Substitutions in a nanobody designed against PqqD

The target is the pyrroloquinoline quinone biosynthesis peptide chaperone PqqD from unclassified Rhodospirillales.

Target sequence: MNPALSEDGILVLPPWVRLRFDPVRGRHVLLAPERVLFPCPTAVAILERLGEGRRFGDLVETLAAEFDAPREVIARDVRAMMEDLLAQDFLTLRPSETVDG

Starting nanobody, numbered sequentially along the chain: QVQLVESGGGLVQAGGSLRLSCAASRSDVFVDSMGWYRQAPGKQRELVADIARGRSTNYADSVKGRFTIARDNAKNTAYLQMNSLKPEDTAVYYCNANVGFLEQTDLWGQGTQVTVSS

Structure prediction before any mutation:
């Protein structure tokens, strides 16, 4: 069972995943060592905003403004996408702050 | 399961107007692009207009300035306002939507007849 993606979850593409434009297909592909996904143009725009890590809540705020849509609708849609990517290992949550131990 | 529900076609005199609507049957699914294609008898289906989630639009040259496409992202609904209709616009108009973020599915409506009389 994957942990629920919280407002404070920090999302990042792992180093083995690449978002690349495929000039033969004329579209972007999301590449992992033995798998490929074909994100839609909106999904590409969202993935490009992750950078070195992006807080889920902040991503939703940005997209709600950009798409002129209720935050609730954006959050539901983006959460579904992110949880799918997390389940397929195309995305990771940045680890919590280190605790001594 | 998601379906496209189309409405708004019919018979109109040349110079008249019609407004087509196309709604995804669920508002809780992600719909990226939406648009219309049309097919007249004996012709290939051709793009009329489409609109991205971010609302950028693309129109066939034959309809520019006469047709306007818009969308309501909260309702997963697109609208095609067709003004200054000509007999040459007579066709079956099919709504098309691209659904899903990562494994995209193209959906097509059942088609709506638009008939423009002289």
């Amino acid at each position: 069972m994957n942990p629920a993606l919280s407002e404070d979850g920090i999302l990042v593409l792992p180093p083995w995943v690449r978002l690349r434009f495929d000039p033969v297909r004329g579209r972007h592909v999301l590449l992992a060592p033995e798998r490929v996904l074909f994100p839609c143009p909106t999904a590409v725009a969202i993935l490009e905003r992750l950078g070195e890590g992006r807080r889920f809540g902040d991503l939703v705020e940005t997209l709600a403004a950009e798409f002129d849509a209720p935050r609730e609708v954006i959050a539901r849609d983006v959460r579904a996408m992110m949880e799918d990517l997390l389940a397929q290992d195309f995305l990771t949550l940045r680890p919590s702050e280190t605790v001594d131990g | 399961q998601v379906q496209l529900v189309e409405s708004g076609g019919g018979l109109v005199q040349a110079g008249g107007s019609l407004r087509l609507s196309c709604a995804a049957s669920r508002s809780d699914v992600f719909v990226d692009s939406m648009g219309w294609y049309r097919q007249a008898p004996g012709k290939q289906r051709e793009l009329v207009a489409d609109i991205a989630r971010g609302r950028s639009t693309n129109y066939a040259d034959s309809v520019k300035g006469r047709f306007t496409i818009a969308r309501d992202n909260a309702k997963n609904t697109a609208y095609l306002q067709m003004n200054s209709l000509k007999p040459e616009d007579t066709a079956v108009y099919y709504c098309n939507a691209n659904v899903g973020f990562l494994e995209q599915t193209d959906l097509w409506g059942q088609g709506t007849q638009v008939t423009v009389s002289s």

All structures and outcomes here are computed predictions, and binding has not been measured.

What does L102I do in the nanobody's CDR3, where leucine rests against target residues P39, D84 and L85? The modelled interaction stays about as strong, so the starting design remains the incumbent, the best so far and the basis for the next candidate. Isoleucine meets target L37, P39 and L85, while hydrogen bonds from binder D32 and Q104 to the target backbone disappear. This largely hydrophobic patch seems to accept either isomer.

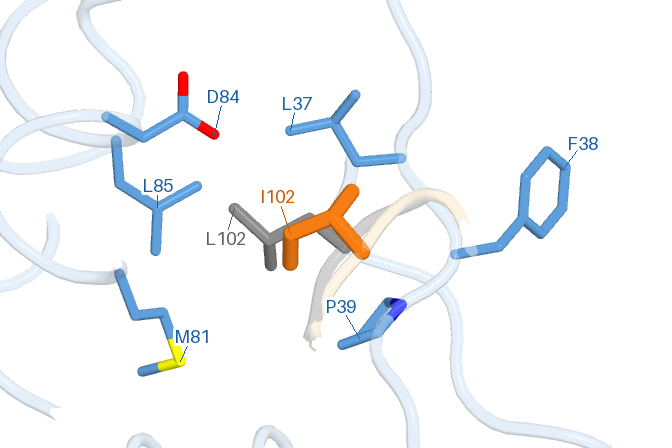
L102I, with the old side chain in gray, the new one in orange and target residues including L37, P39 and L85 in blue. In every panel, a dashed line is a polar contact in that particular model; a bond that most other predictions lack is treated as absent in the text.

Binder F101, in CDR3, lies against target A43, D77 and M81 and shares a backbone hydrogen bond with C40. How does F101I fare? It is predicted to diminish binding and is dropped. The candidate cannot be placed reliably on the target, perhaps because a smaller, branched side chain fills the space poorly.

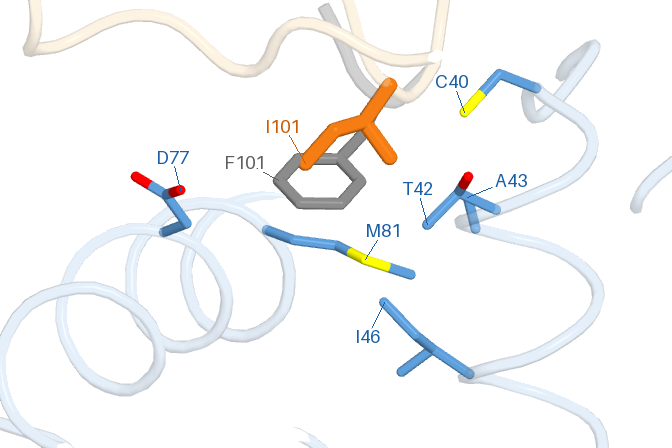
F101I beside target C40, A43, D77 and M81.

What follows from R53H in CDR2, where arginine forms a salt bridge with target D77? The modelled interaction gets stronger, and this candidate becomes the incumbent. Histidine leans on target F67, and binder Q104 gains a hydrogen bond to target R27. A ring next to F67 appears to be worth more than the charge pair.

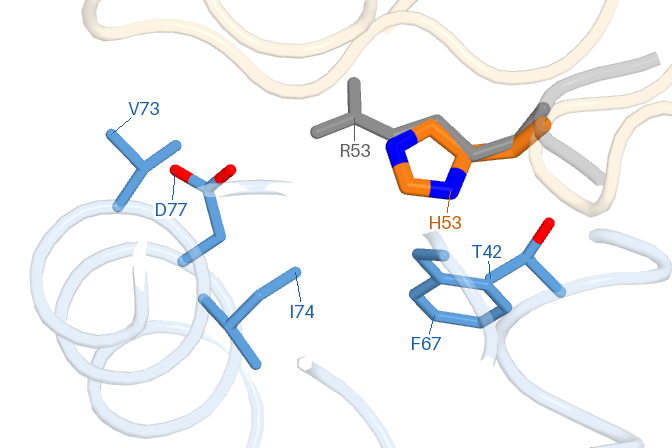
R53H with target F67, I74 and D77.

Binder F101 now touches target I46 along with its earlier partners. What is the effect of F101Y? The modelled interaction gets much weaker, and phenylalanine stays. No dependable arrangement of the complex emerges. Tyrosine adds only a hydroxyl, which suggests that the site has little room for it or offers it no polar partner.

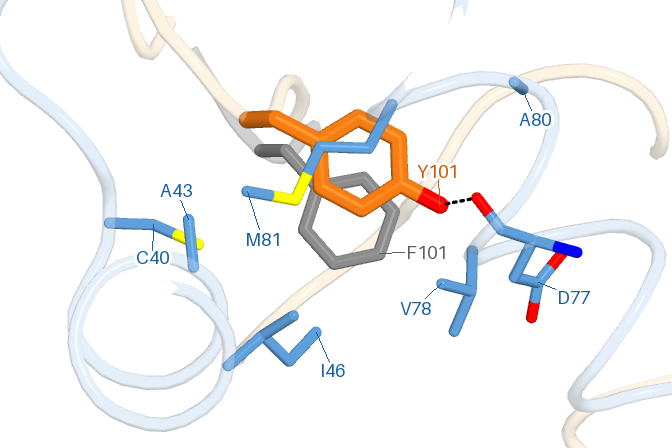
F101Y among target A43, I46, D77 and M81.

In CDR1, binder D28 only grazes target R76. How does D28I compare with the incumbent? Predicted binding diminishes, so aspartate is retained. Isoleucine finds no lasting contact, and the hydrogen bonds from binder D32 to the target T42 backbone and from binder Q104 to target R27 vanish. A negative charge near R76 may help position the loop, though so faint a contact explains little.

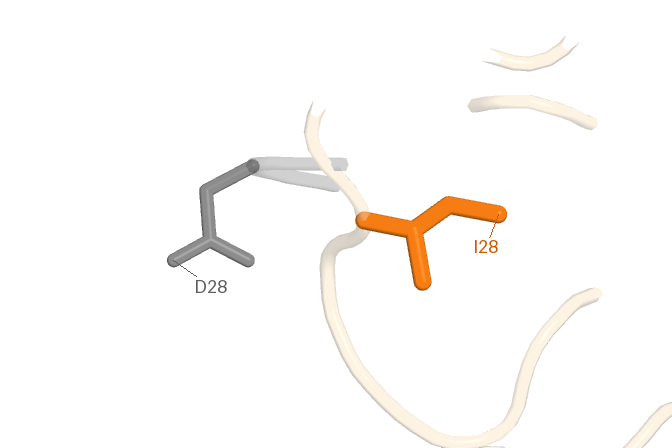
D28I, with the old binder laid onto the new pose and no target residue near enough to draw.

Binder Q104, in CDR3, hydrogen-bonds to target R27 and the F38 backbone and touches C40. What comes of Q104F? The substitution is predicted to diminish binding greatly and is discarded. The ring makes no consistent contact with the target, probably because it cannot supply the hydrogen bonds of glutamine's amide.

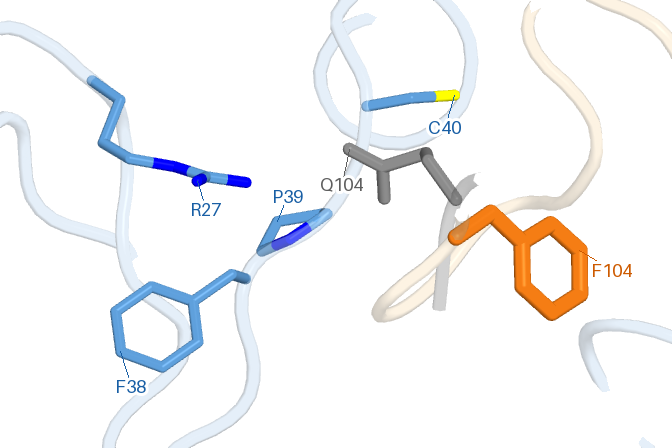
Q104F near target R27, F38, P39 and C40.

What happens with R55G in CDR2, where arginine lies against target D68, forms a salt bridge with it and hydrogen-bonds to the F67 backbone? The modelled interaction becomes far weaker, and the incumbent stands. The candidate's position on the target is uncertain. Glycine removes the whole side chain and adds flexibility, and either could unsettle this part of the interface.

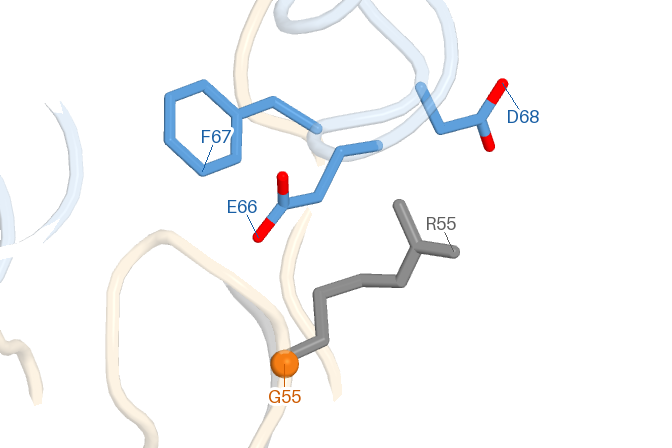
R55G laid onto the earlier design's pose, beside target E66, F67 and D68.

Binder D32, in CDR1, touches target C40 and hydrogen-bonds to the side chain and backbone of T42. Where does D32P lead? It leads to a much weaker modelled interaction and is set aside. No trustworthy placement is found. T42 sits near the start of a helix, where exposed backbone NH groups often welcome a carboxylate, and proline presumably cannot fill that role.

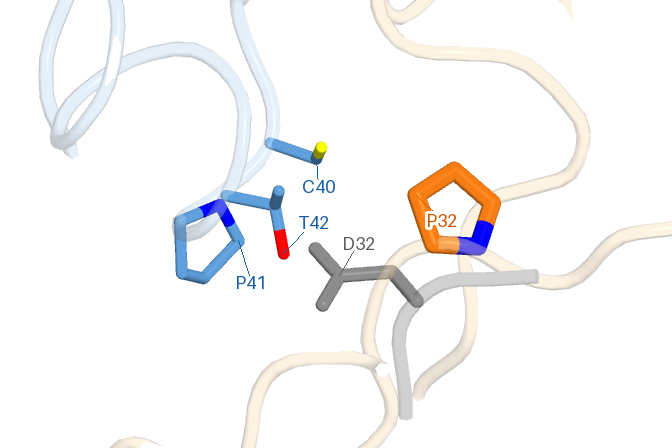
D32P next to target C40, P41 and T42.

What if H53F and L102I are made together, where binder H53 touches target F67 and binder L102 touches target P39, M81, D84 and L85? The pair is predicted to boost binding, and both enter the incumbent. F53 reaches target I74 as well as F67, while I102 sits against L37, P39 and L85. Binder R55 gains a hydrogen bond to the target D68 backbone, and binder Q104 loses its bond to target R27. Since L102I alone was neutral earlier, broader hydrophobic packing by F53 is the likelier cause, though H53F is not tested alone.

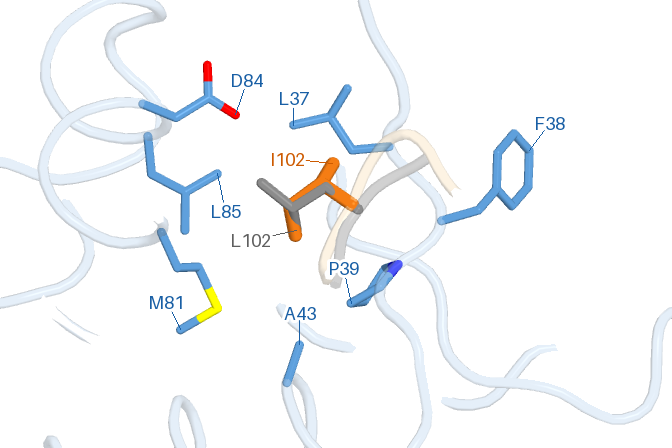
L102I, one of the paired substitutions, with target L37, P39, D84 and L85.

Binder D32 still touches target C40 and hydrogen-bonds to T42. How does D32W turn out? The modelled interaction weakens, and the substitution is not kept. The nanobody adopts a different pose, with tryptophan against target T42 and F67. The bulky ring apparently finds packing of its own, but too little to replace aspartate's hydrogen bonds.

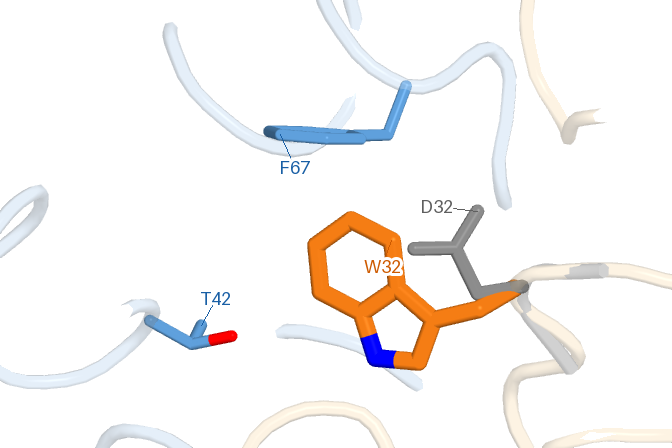
D32W with target T42 and F67, the old binder laid onto the new pose.

What does F30N do in CDR1, where the ring rests on target T42 and D77? Predicted binding diminishes sharply, so F30 remains. Asparagine hydrogen-bonds to the D77 backbone, and the backbones of binder N73 and A74 bond to target R76. However, binder D32 loses its bond to the T42 backbone, binder R55 loses its salt bridge, and binder F101 trades packing against target A43 for C40. The ring may keep the surrounding loops seated.

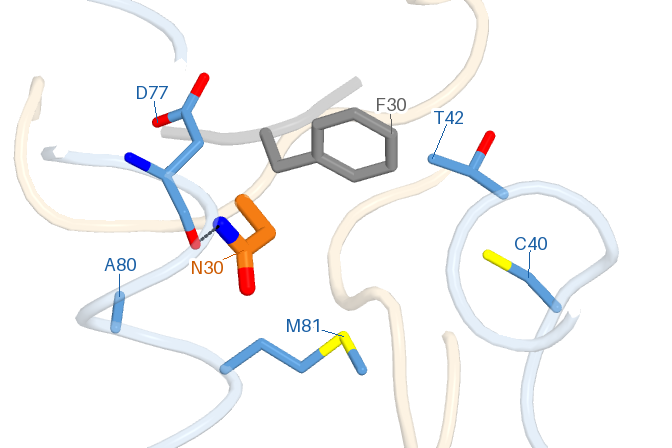
F30N near target T42, D77 and M81.

Binder G100, in CDR3, makes only glancing contact with target C40. What is the result of G100F? The modelled interaction is far weaker, and glycine is kept. The complex has no well-defined arrangement. There may be no room for a large side chain, or the loop may need glycine's backbone freedom to present F101.

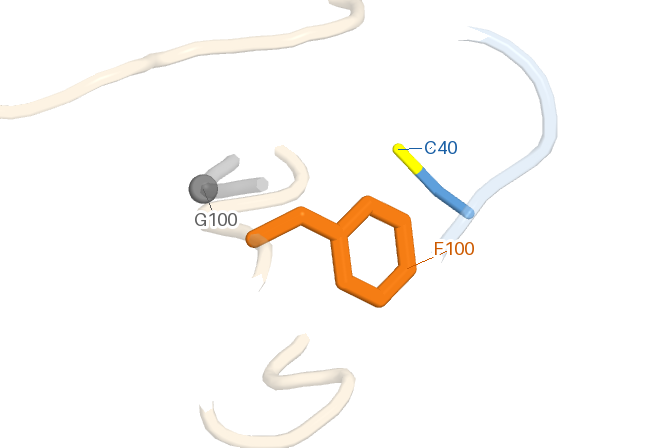
G100F beside target C40.

How does the design respond to D32E, at the binder aspartate that touches target C40 and hydrogen-bonds to T42? The substitution is predicted to boost binding and joins the incumbent. Glutamate preserves those contacts and adds packing against target P41, while binder Q104 regains its bond to target R27. The extra methylene seems to add contact while keeping the carboxylate at the start of the helix.

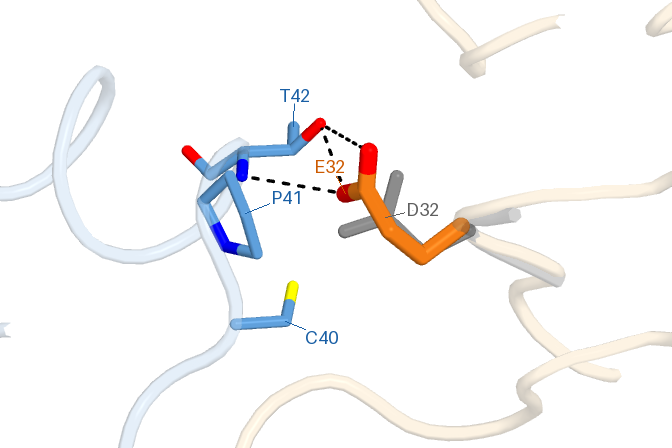
D32E with target C40, P41 and T42.

Binder F30 lies against target T42 and D77, and binder R55 now hydrogen-bonds to the backbones of target F67 and D68. What do F30M and R55L do together? They make the modelled interaction much weaker, and neither is kept. Methionine touches only D77, and leucine merely brushes F67 and D68. Binder F101 gains packing against target C40, but binder D28 leaves target R76, and binder E32 loses P41 and the T42 backbone. The missing ring, the missing hydrogen-bond donor or both could be responsible.

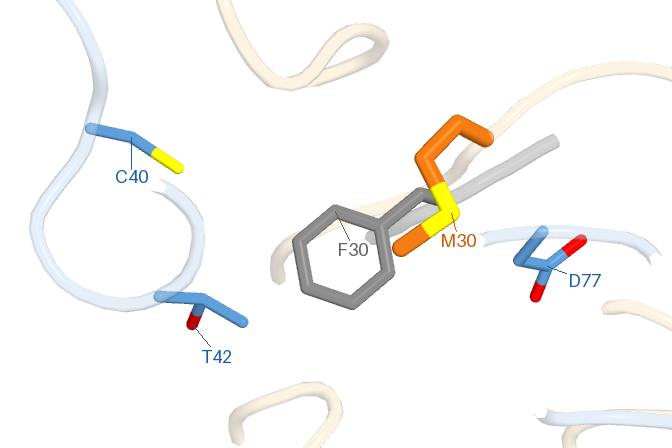
F30M, one of the paired substitutions, near target C40, T42 and D77.

Binder F53 contacts target F67 and I74, while binder Q104 engages target R27, F38 and C40. How does a candidate with F53M and Q104L fare? It is predicted to diminish binding, leaving the incumbent in place. M53 retains only F67 and L104 only C40, and binder E32 again loses target P41 and the T42 backbone. Reduced packing and lost hydrogen bonds are both plausible causes, and their shares cannot be separated.

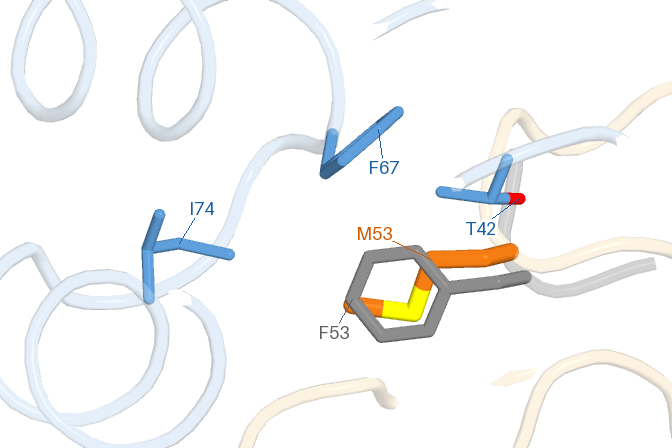
F53M, one of the paired substitutions, beside target T42, F67 and I74.

What about F30H, at the binder ring that rests on target T42 and D77? Predicted binding is essentially unchanged, and the incumbent keeps F30. Histidine holds on to T42 but not D77, and binder F53 picks up a contact with T42. Set beside the asparagine result, this suggests that a flat ring matters more here than strong hydrophobicity.

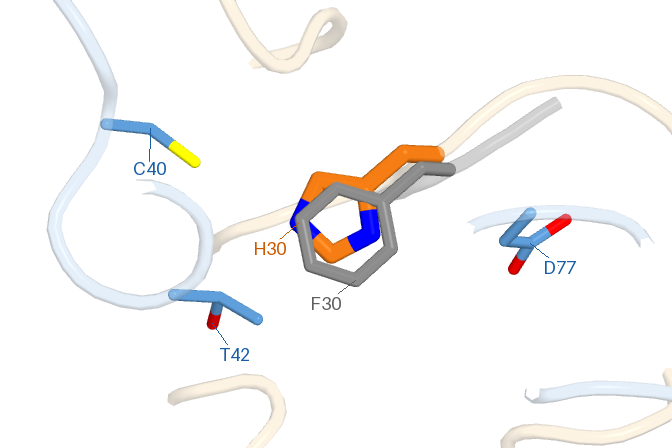
F30H with target C40, T42 and D77.

Binder D28 now sits against target R76. What follows from D28E? The modelled interaction holds roughly level, so aspartate stays. Glutamate also rests on R76, while binder R55 loses its hydrogen bond to the target F67 backbone. Either acid seems to suit the neighboring positive charge, which isoleucine could not complement.

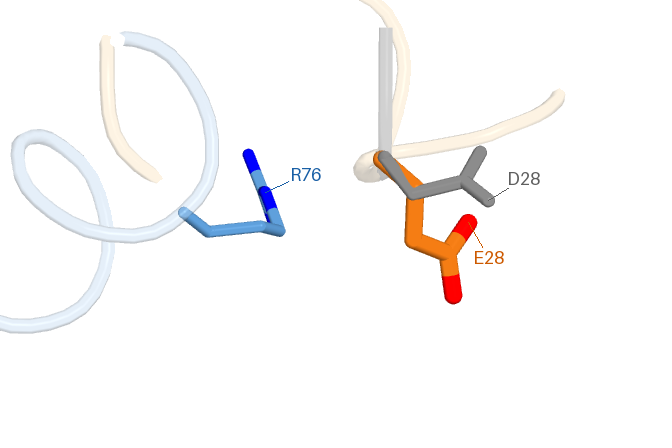
D28E next to target R76.

What happens with F53R, at the binder ring that contacts target F67 and I74? The modelled interaction gets far weaker, and the candidate is dropped. Arginine touches F67 and forms a salt bridge with target D77, but gives up I74. The F67 backbone gains a hydrogen bond from binder N73 and loses the one from binder R55. As with R53H, the comparison suggests that aromatic packing serves this site better than a charge pair.

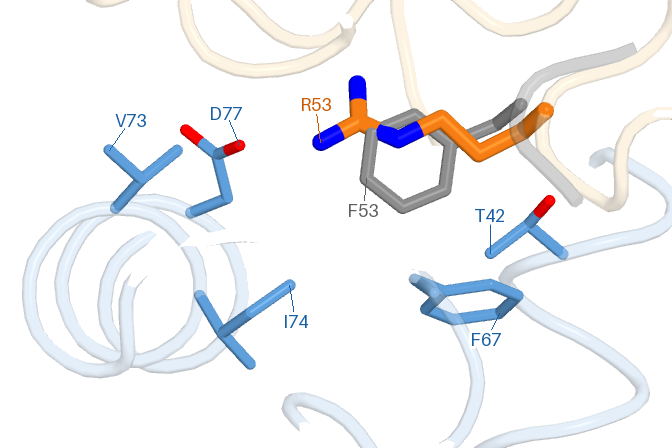
F53R among target F67, I74 and D77.

Binder E32 lies against target C40 and P41 and hydrogen-bonds to the side chain and backbone of T42. What is the effect of E32N? It is predicted to diminish binding substantially, and glutamate remains. Asparagine keeps C40 and the bond to the T42 side chain but loses P41 and the backbone bond, and binder D28 parts from target R76. A shorter, neutral amide is probably a poorer match for the partial positive charge at the start of the helix.

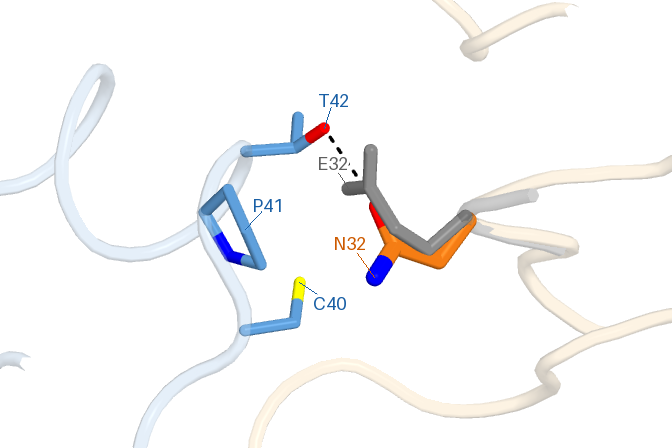
E32N beside target C40, P41 and T42.

The best design overall carries D32E, R53F (reached by way of histidine) and L102I. Its modelled interaction is much stronger than that of the starting nanobody, and its interface is predicted with confidence.

Final sequence: QVQLVESGGGLVQAGGSLRLSCAASRSDVFVESMGWYRQAPGKQRELVADIAFGRSTNYADSVKGRFTIARDNAKNTAYLQMNSLKPEDTAVYYCNANVGFIEQTDLWGQGTQVTVSS

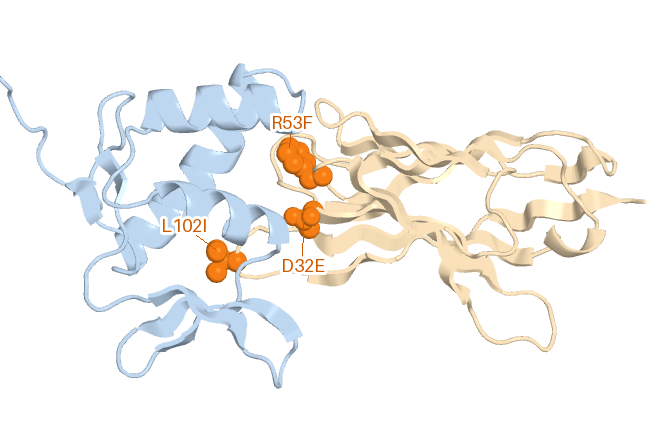
The whole final complex, with the target in pale blue, the binder in pale orange and the side chains that differ from the start as orange spheres.

The predictions favor a binder whose CDR3 lies along the target's F38 to C40 loop. Binder position 101 calls for phenylalanine, which bonds through its backbone to target C40 and fits against A43, I46, D77 and M81. Around it, the preferred residues are glycine at 100, leucine or isoleucine at 102 for the patch around target P39 and L85, and glutamine at 104 for hydrogen bonds to target R27 and F38.

In CDR1, the predictions favor an acid at 32, with glutamate ahead of aspartate, to meet the helix start at target T42. They also favor phenylalanine or histidine at 30 and either acid at 28, beside target R76. In CDR2, they favor an aromatic ring at 53, with phenylalanine reaching target F67 and I74, and arginine at 55 to bond with the backbone of target F67 and D68.

The choices to avoid, because each diminishes predicted binding, are isoleucine or tyrosine at binder position 101, phenylalanine at 100 or 104, isoleucine at 28, asparagine at 30, glycine at 55, and proline, tryptophan or asparagine at 32. Arginine at 53 belongs among them too, despite its salt bridge with target D77.